Q: The target is the HK97 family phage prohead protease from Sphingomonas sp.

Target sequence: MSDIIERNLIADSIEVRESAEGRRVCGVAAPFDSEFDAGDYVERFAPGAFAKSIQERGDRIPLLEAHRRDAMPLGKATRLEETSHGLYAEFLMSNTGRGNEALQLARDGVMHSFSVGFVPVRDTRRETADGRPLVQRDEVKLHHVGLISEVPAYADARVL

Starting minibinder: MSEFLKFMNYDLDKLDEFDLFVIMYILKHSGDMKAFEEDLEDIKKHFGENSKQYQELKGVFSQ

Predicted starting complex, target first:
């Protein structure tokens, strides 16, 4: 099994929604056709990159707290959809201590963006306009979506 | 059955090997070994001790 890649690609992309159907955190989790500097290469997601994951496991993608060791997810996906802007996601928030805390932090703007955790399946190698390696993700296996806080939990997030 | 599996309400019959690896990977790295052991046992009971699903997880995570 390849290592899981985690990317936080869109800042301040989250909206809290509350309705008779539950409390949800919603937003775009990854953009399409936007270049991200991954260090040794530039990365972008092509439209379609998440399509098979949505079809195969879109009803069971967990929302996890980035940089925390708890096993319990903060929420679970109720809608995953590719749009012209990227991967759109909605998560029903769990009615647990951690889920309620995360929901409150999202309302306060402290938890403000999604990350995506994935395993690459099919890539196209290209070059950027200025000659840097470009990896285009044509298909990935979506592992989870992460909820990113403004106040990072530095002590444990990278030790895991 | 751990609270993680209960919350996610997984249909175990729909899960492939990647899904099971994802579940067990999350539990292992969470440090909640009670939940890890409970869910591995539930997988064993559901798929069977001699199943590919259980034996592959056991092989990867028994260390």
């Amino acid at each position: 099994m390849s290592d899981i890649i985690e990317r936080n690609l869109i800042a301040d992309s989250i909206e809290v929604r509350e309705s008779a159907e539950g409390r949800r955190v919603c937003g775009v989790a990854a953009p399409f056709d936007s270049e991200f500097d991954a260090g040794d290469y530039v990365e972008r997601f092509a439209p379609g990159a998440f399509a098979k994951s949505i079809q195969e496991r879109g009803d069971r993608i967990p929302l996890l707290e980035a940089h925390r060791r708890d096993a319990m997810p903060l929420g679970k996906a109720t809608r995953l959809e590719e749009t012209s802007h990227g991967l759109y996601a909605e998560f029903l928030m769990s009615n647990t201590g951690r889920g309620n805390e995360a929901l409150q932090l999202a309302r306060d703007g402290v938890m403000h963006s999604f990350s995506v955790g994935f395993v690459p399946v099919r890539d196209t190698r290209r070059e950027t306009a200025d000659g840097r390696p470009l990896v285009q993700r044509d298909e990935v296996k979506l592992h989870h979506v992460g909820l990113i806080s403004e106040v990072p939990a530095y002590a444990d997030a990278r030790v895991l | 059955m751990s609270e993680f599996l209960k919350f996610m309400n997984y249909d175990l019959d729909k899960l492939d090997e990647f899904d099971l690896f994802v579940i067990m990977y999350i539990l292992k790295h969470s440090g909640d070994m009670k939940a890890f052991e409970e869910d591995l046992e539930d997988i064993k009971k559901h798929f069977g001790e001699n199943s590919k699903q259980y034996q592959e997880l056991k092989g990867v995570f028994s260390q």

A: All structures and binding outcomes here are predictions from modelling, not measurements.

Q: What does Phe4→Gln + Asn9→Ser do to the binder?

A: The modelled interface deteriorates, and the variant has no reliable placement. In the starting design, Phe4 of the first helix rests on target Pro73, while loop residue Asn9 has no consistent partner. Losing the ring may matter more, but the changes are not separated.

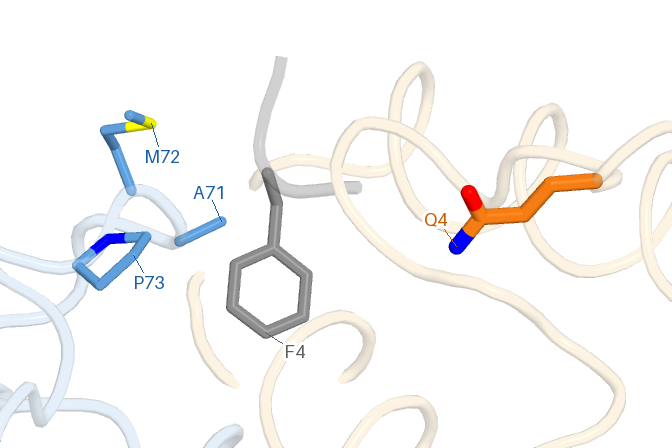
Phe4→Gln overlaid on the starting pose near target Ala71, Met72 and Pro73, with the old side chain gray, the new orange and the target blue. Each close-up shows one of several predicted models, with close polar atoms joined by dashes; the description keeps to bonds found in a majority of the models.

Q: And Leu15→Glu + Phe18→Tyr?

A: This pair makes the modelled interface deteriorate, leaving the pose uncertain. Loop residue Leu15 normally lies against target Arg60, and Phe18, in the second helix, against target Arg57, Val119, Lys141 and His143. Either change could be responsible.

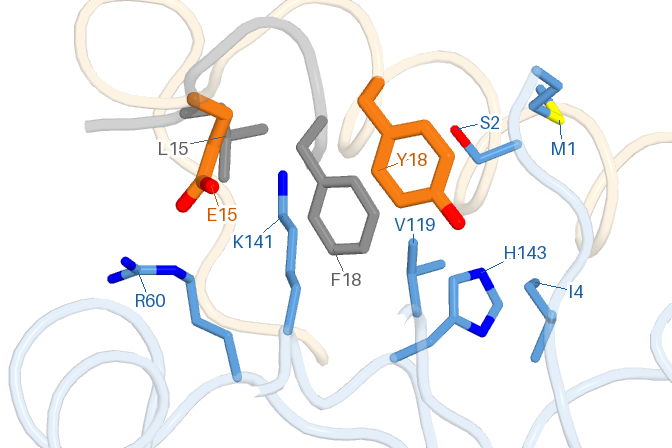
Leu15→Glu + Phe18→Tyr with target Arg60, Val119, Lys141 and His143.

Q: What about Phe7→Gln alone?

A: The modelled interface deteriorates, with no dependable pose. Phe7, in the first helix, nestles among target Met72, Pro73, Gly75, Lys76 and Ser94 and hydrogen-bonds to Lys76 through backbone. A flexible, polar side chain probably cannot fill that site as the large hydrophobic ring does.

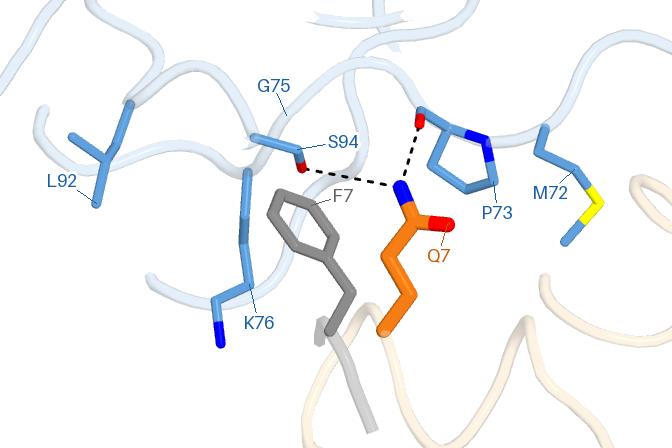
Phe7→Gln among target Met72, Pro73, Gly75, Lys76 and Ser94.

Q: How does Phe18→Gly fare?

A: Again the modelled interface deteriorates, and docking becomes uncertain. Glycine offers target Arg57 and Lys141 no side chain to interact with, and it may also loosen the binder's helix.

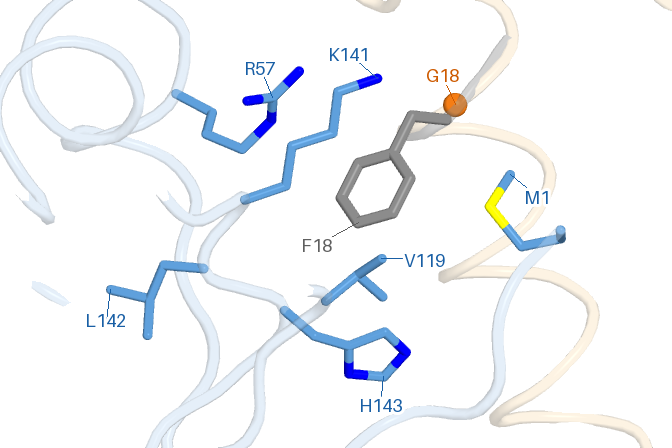
Phe18→Gly overlaid on the starting pose near target Arg57, Val119, Lys141 and His143.

Q: Next is Glu3→Tyr + Asp19→Tyr.

A: Together they cause the modelled interface to deteriorate, and no clear pose emerges. Glu3 only grazes target Met72, but Asp19, in the second helix, forms salt bridges with target Arg57 and Arg60. Removing that charge is the likelier cause.

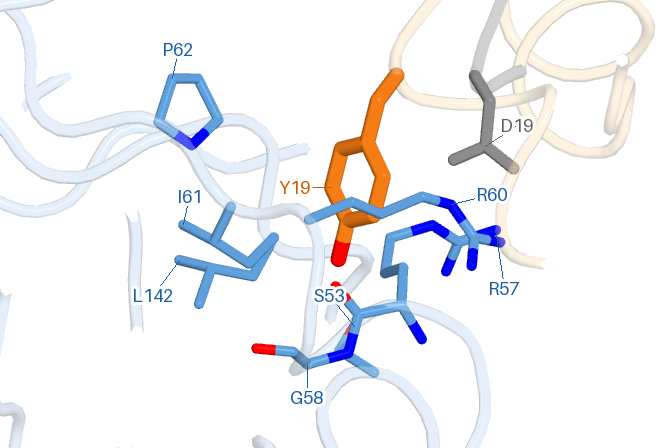
Asp19→Tyr overlaid on the starting pose near target Arg57, Arg60 and Pro62.

Q: What happens with Met8→Asn + Phe21→Tyr?

A: The modelled interface deteriorates, and the binder's position is unresolved. Met8 reaches from the first helix to target Arg60, Pro62, Pro73 and Lys76, while Phe21, in the second, touches target Met1. Short, polar asparagine may be a poor substitute against prolines, though Tyr21 could contribute.

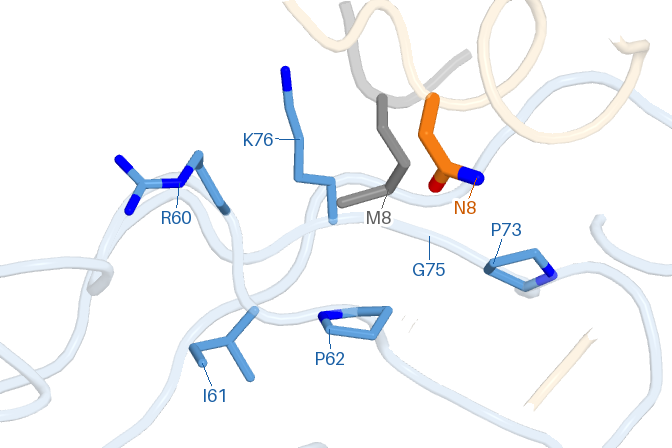
Met8→Asn with target Arg60, Pro62, Pro73 and Lys76.

Q: And Phe4→Tyr?

A: The modelled interface holds about level, so the starting design remains the current lead. Tyrosine keeps a ring against target Pro73, which may be enough here, although binder Met8 loses touch with target Arg60.

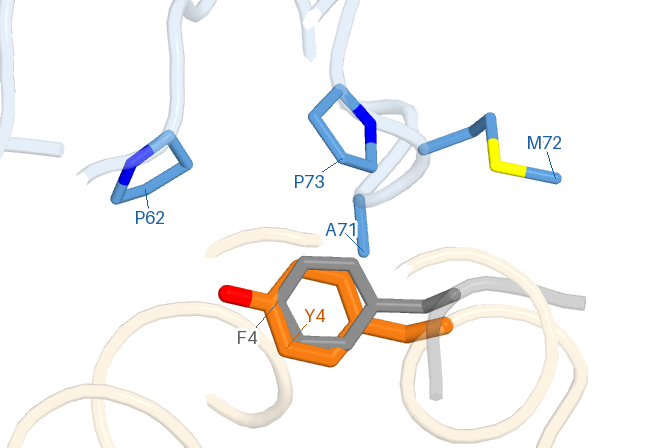
Phe4→Tyr beside target Ala71, Met72 and Pro73.

Q: What comes of Leu15→Trp + Asp16→His?

A: With these loop changes, the modelled interface deteriorates and the pose is unreliable. Histidine gives up the charge that pairs Asp16 with target Arg57, and tryptophan adds bulk beside target Arg60. Either might be costly.

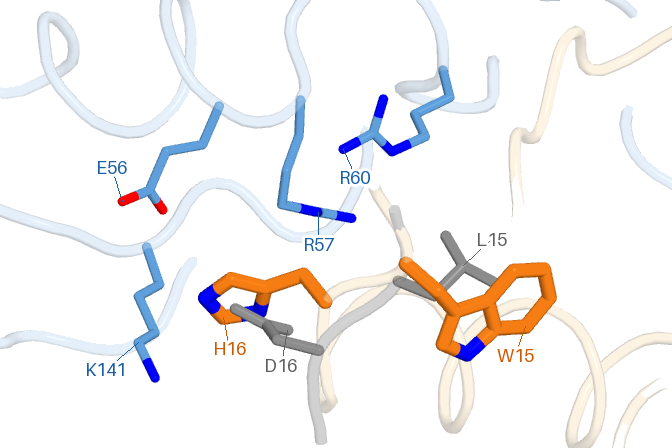
Leu15→Trp + Asp16→His near target Glu56, Arg57 and Arg60.

Q: How about Leu27→Val?

A: It leaves the modelled interface essentially unchanged and is not kept. Leu27, in the second helix, only brushes target Ala71, and valine has no lasting contact, so little seems to depend on that touch.

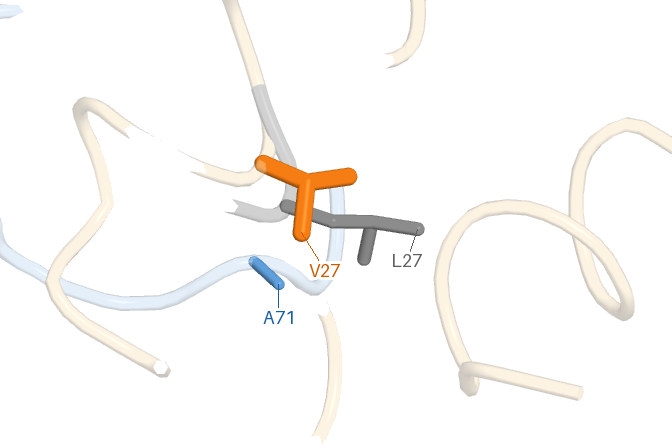
Leu27→Val beside target Ala71.

Q: And Asn9→Trp + Tyr10→Gln?

A: Here the modelled interface deteriorates, without a trustworthy pose. Loop residue Tyr10 ordinarily lies against target Arg60, and aromatic rings suit arginine's flat, charged end. Its loss may explain the result, but so might a bulky replacement for Asn9.

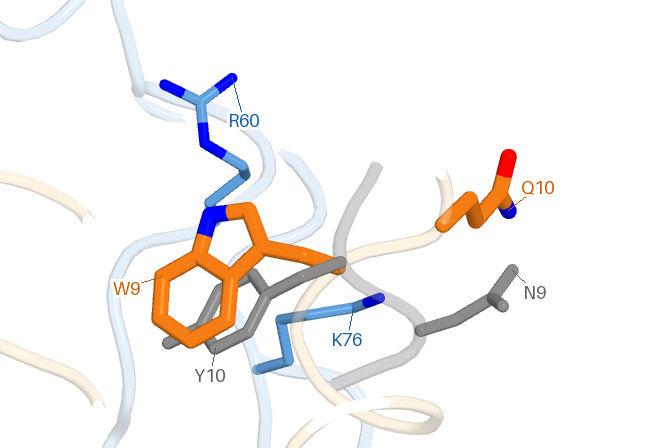
Asn9→Trp + Tyr10→Gln near target Arg60 and Lys76.

Q: What does Ile26→Val + His29→Arg give?

A: The modelled interface improves, making this variant the current lead. In the second helix, Val26 retains isoleucine's contact with target Leu64 and trades His143 for Pro73. Where His29 hardly reached the target, Arg29 meets its Leu64 and Arg69 and hydrogen-bonds to the backbone of Glu65, Arg68 and Asp70, despite the like charge of Arg69. Binder Val22 also gains target Pro62. Neither change can be credited alone.

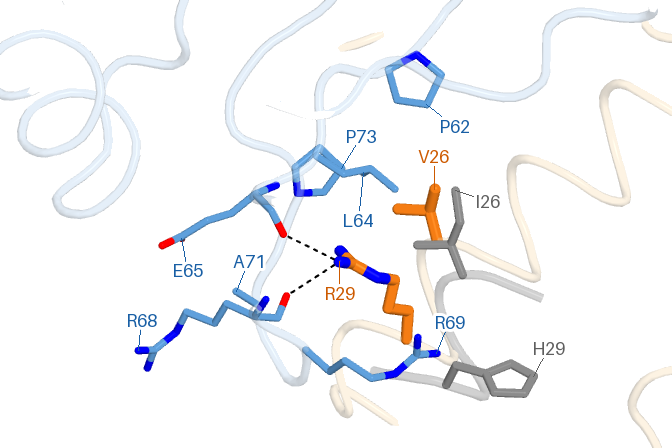
Ile26→Val + His29→Arg with target Leu64, Glu65, Arg68, Arg69 and Pro73.

Q: From that lead, what about Phe18→Asp + Phe21→Glu?

A: The modelled interface improves greatly, and both changes join the current lead. Asp18 gives up the ring's contacts with target Val119, Leu142 and His143, but stays against Arg57 and forms a salt bridge with Lys141. Glu21 leaves target Ile4 and His143, keeps Met1 and hydrogen-bonds to the backbone of Ser2. Binder Asp16 adds a salt bridge to target Arg60. Matching this basic patch with acid plausibly outweighs the lost packing, though each change's share is unknown.

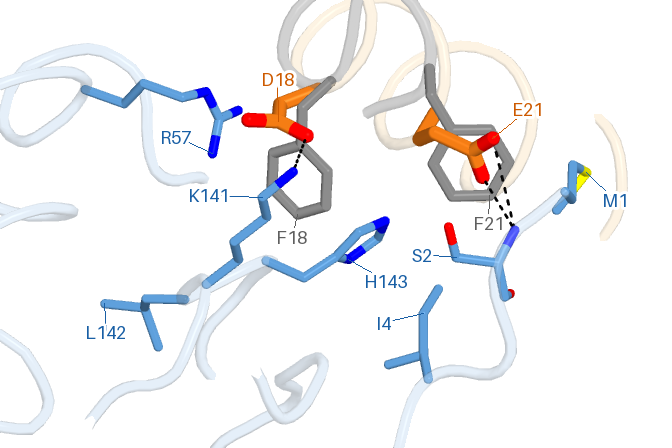
Phe18→Asp + Phe21→Glu with target Met1, Ser2, Arg57 and Lys141.

Q: Next, Phe7→His + Asp32→Gly?

A: The modelled interface deteriorates sharply. His7 still touches target Met72 and hydrogen-bonds to Ser94 and the Pro73 backbone, but loses Gly75 and Lys76. In the loop, Gly32 abandons aspartate's contacts with target Asp70 and Ala71, including a hydrogen bond to the Ala71 backbone. As with Gln7, polarity seems a poor trade for phenylalanine's packing, but Gly32 may share the blame.

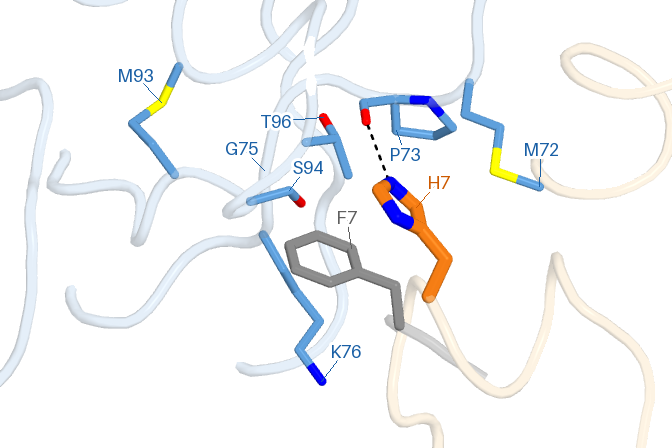
Phe7→His among target Met72, Pro73, Gly75, Lys76 and Ser94.

Q: What does Arg29→Glu do?

A: This single change improves the modelled interface and is carried forward. In the preceding lead, Arg29 touches target Leu64 and hydrogen-bonds to the backbone of Glu65 and Ala66, whereas Glu29 merely skims Arg68. Direct contacts do not explain the gain. Negative charge may simply sit better near target Arg68 and Arg69.

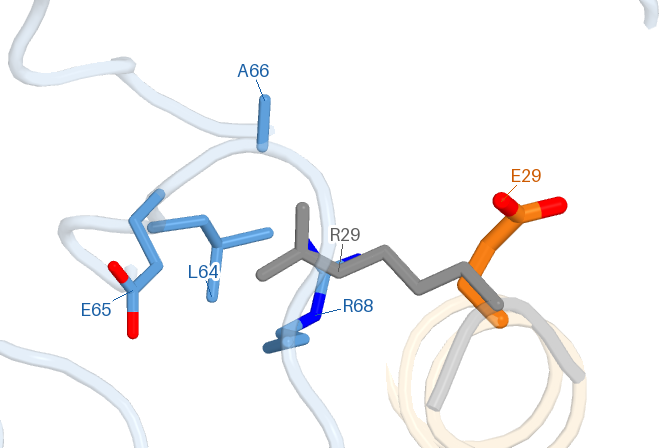
Arg29→Glu near target Leu64, Glu65, Ala66 and Arg68.

Q: And Tyr25→Leu + Gln63→Leu?

A: The modelled interface deteriorates severely, with no credible pose. In the current lead, Tyr25 of the second helix spans target Ile4, Leu64, His143 and His144, and terminal Gln63 hydrogen-bonds to the backbone of target Met1. Leucine has neither the ring's breadth nor glutamine's amide, so both losses could count.

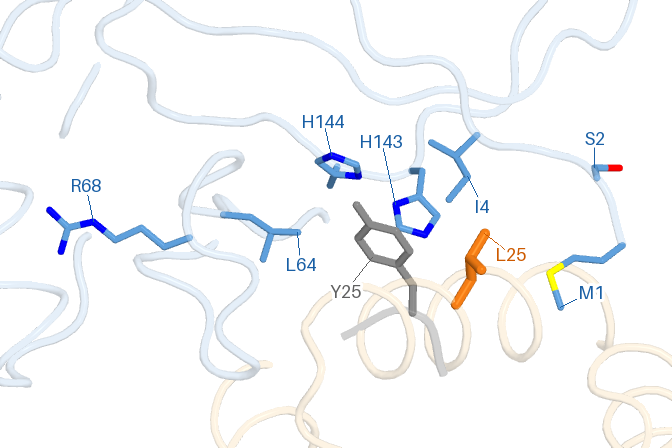
Tyr25→Leu with target Ile4, Leu64, His143 and His144.

Q: How does Asp18→Glu + Val26→Gln turn out?

A: Once more the modelled interface deteriorates steeply, and placement is uncertain. Glutamate keeps the charge, but its extra length may upset the pairing with target Lys141. Glutamine brings a polar group where Val26 meets hydrophobic target Leu64 and Ala71. The effects cannot be told apart.

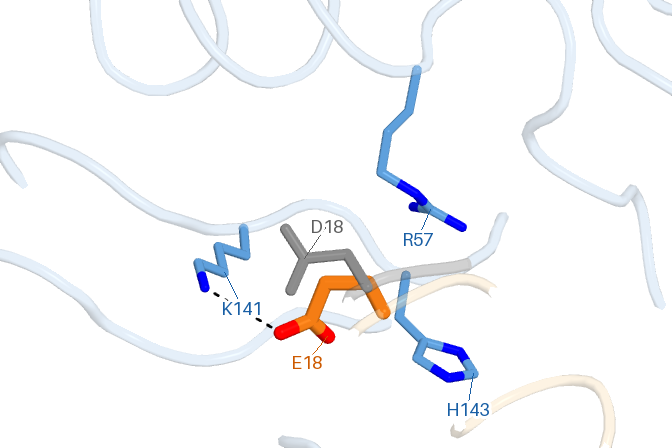
Asp18→Glu near target Arg57, Lys141 and His143.

Q: Which design is best overall?

A: The one carrying Phe18→Asp + Phe21→Glu + Ile26→Val + His29→Glu. Its modelled interface is confidently predicted and greatly improved over the start.

Final sequence: MSEFLKFMNYDLDKLDEDDLEVIMYVLKESGDMKAFEEDLEDIKKHFGENSKQYQELKGVFSQ

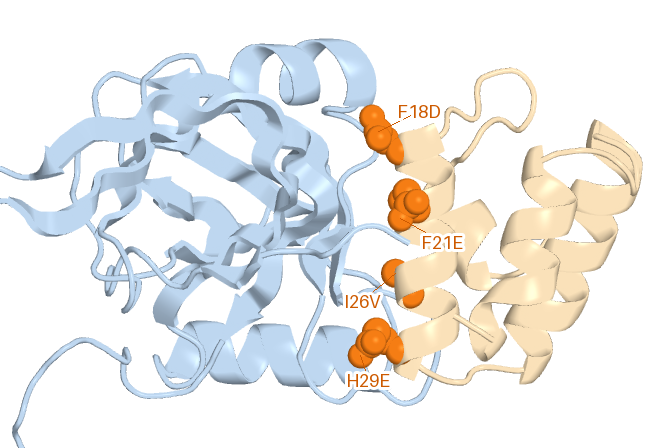
The whole final complex, with the target pale blue, the binder pale orange and side chains differing from the start as orange spheres.

Q: What does this target want from a binder?

A: The predictions favor hydrophobic packing around target Pro73 and Pro62: an aromatic ring at binder position 4, phenylalanine at 7 and methionine at 8. Along the second helix, they favor Val22, a broad ring like Tyr25 against target His143 and His144, and a compact hydrophobe at 26 against target Leu64.

Target Arg57, Arg60 and Lys141 appear to want acids, supplied by binder Asp16, Asp18 and Asp19, with Tyr10 alongside. Binder Glu21 reaches the target's N-terminus, and glutamate is preferred to arginine at 29.

The predictions argue against glutamine at 7 and glycine at 18. Less firmly, since those changes come in pairs, they discourage polar side chains at 4, 8 and 26, removing the charge at 16 or 19, lengthening Asp18, and losing the ring at 10 or 25.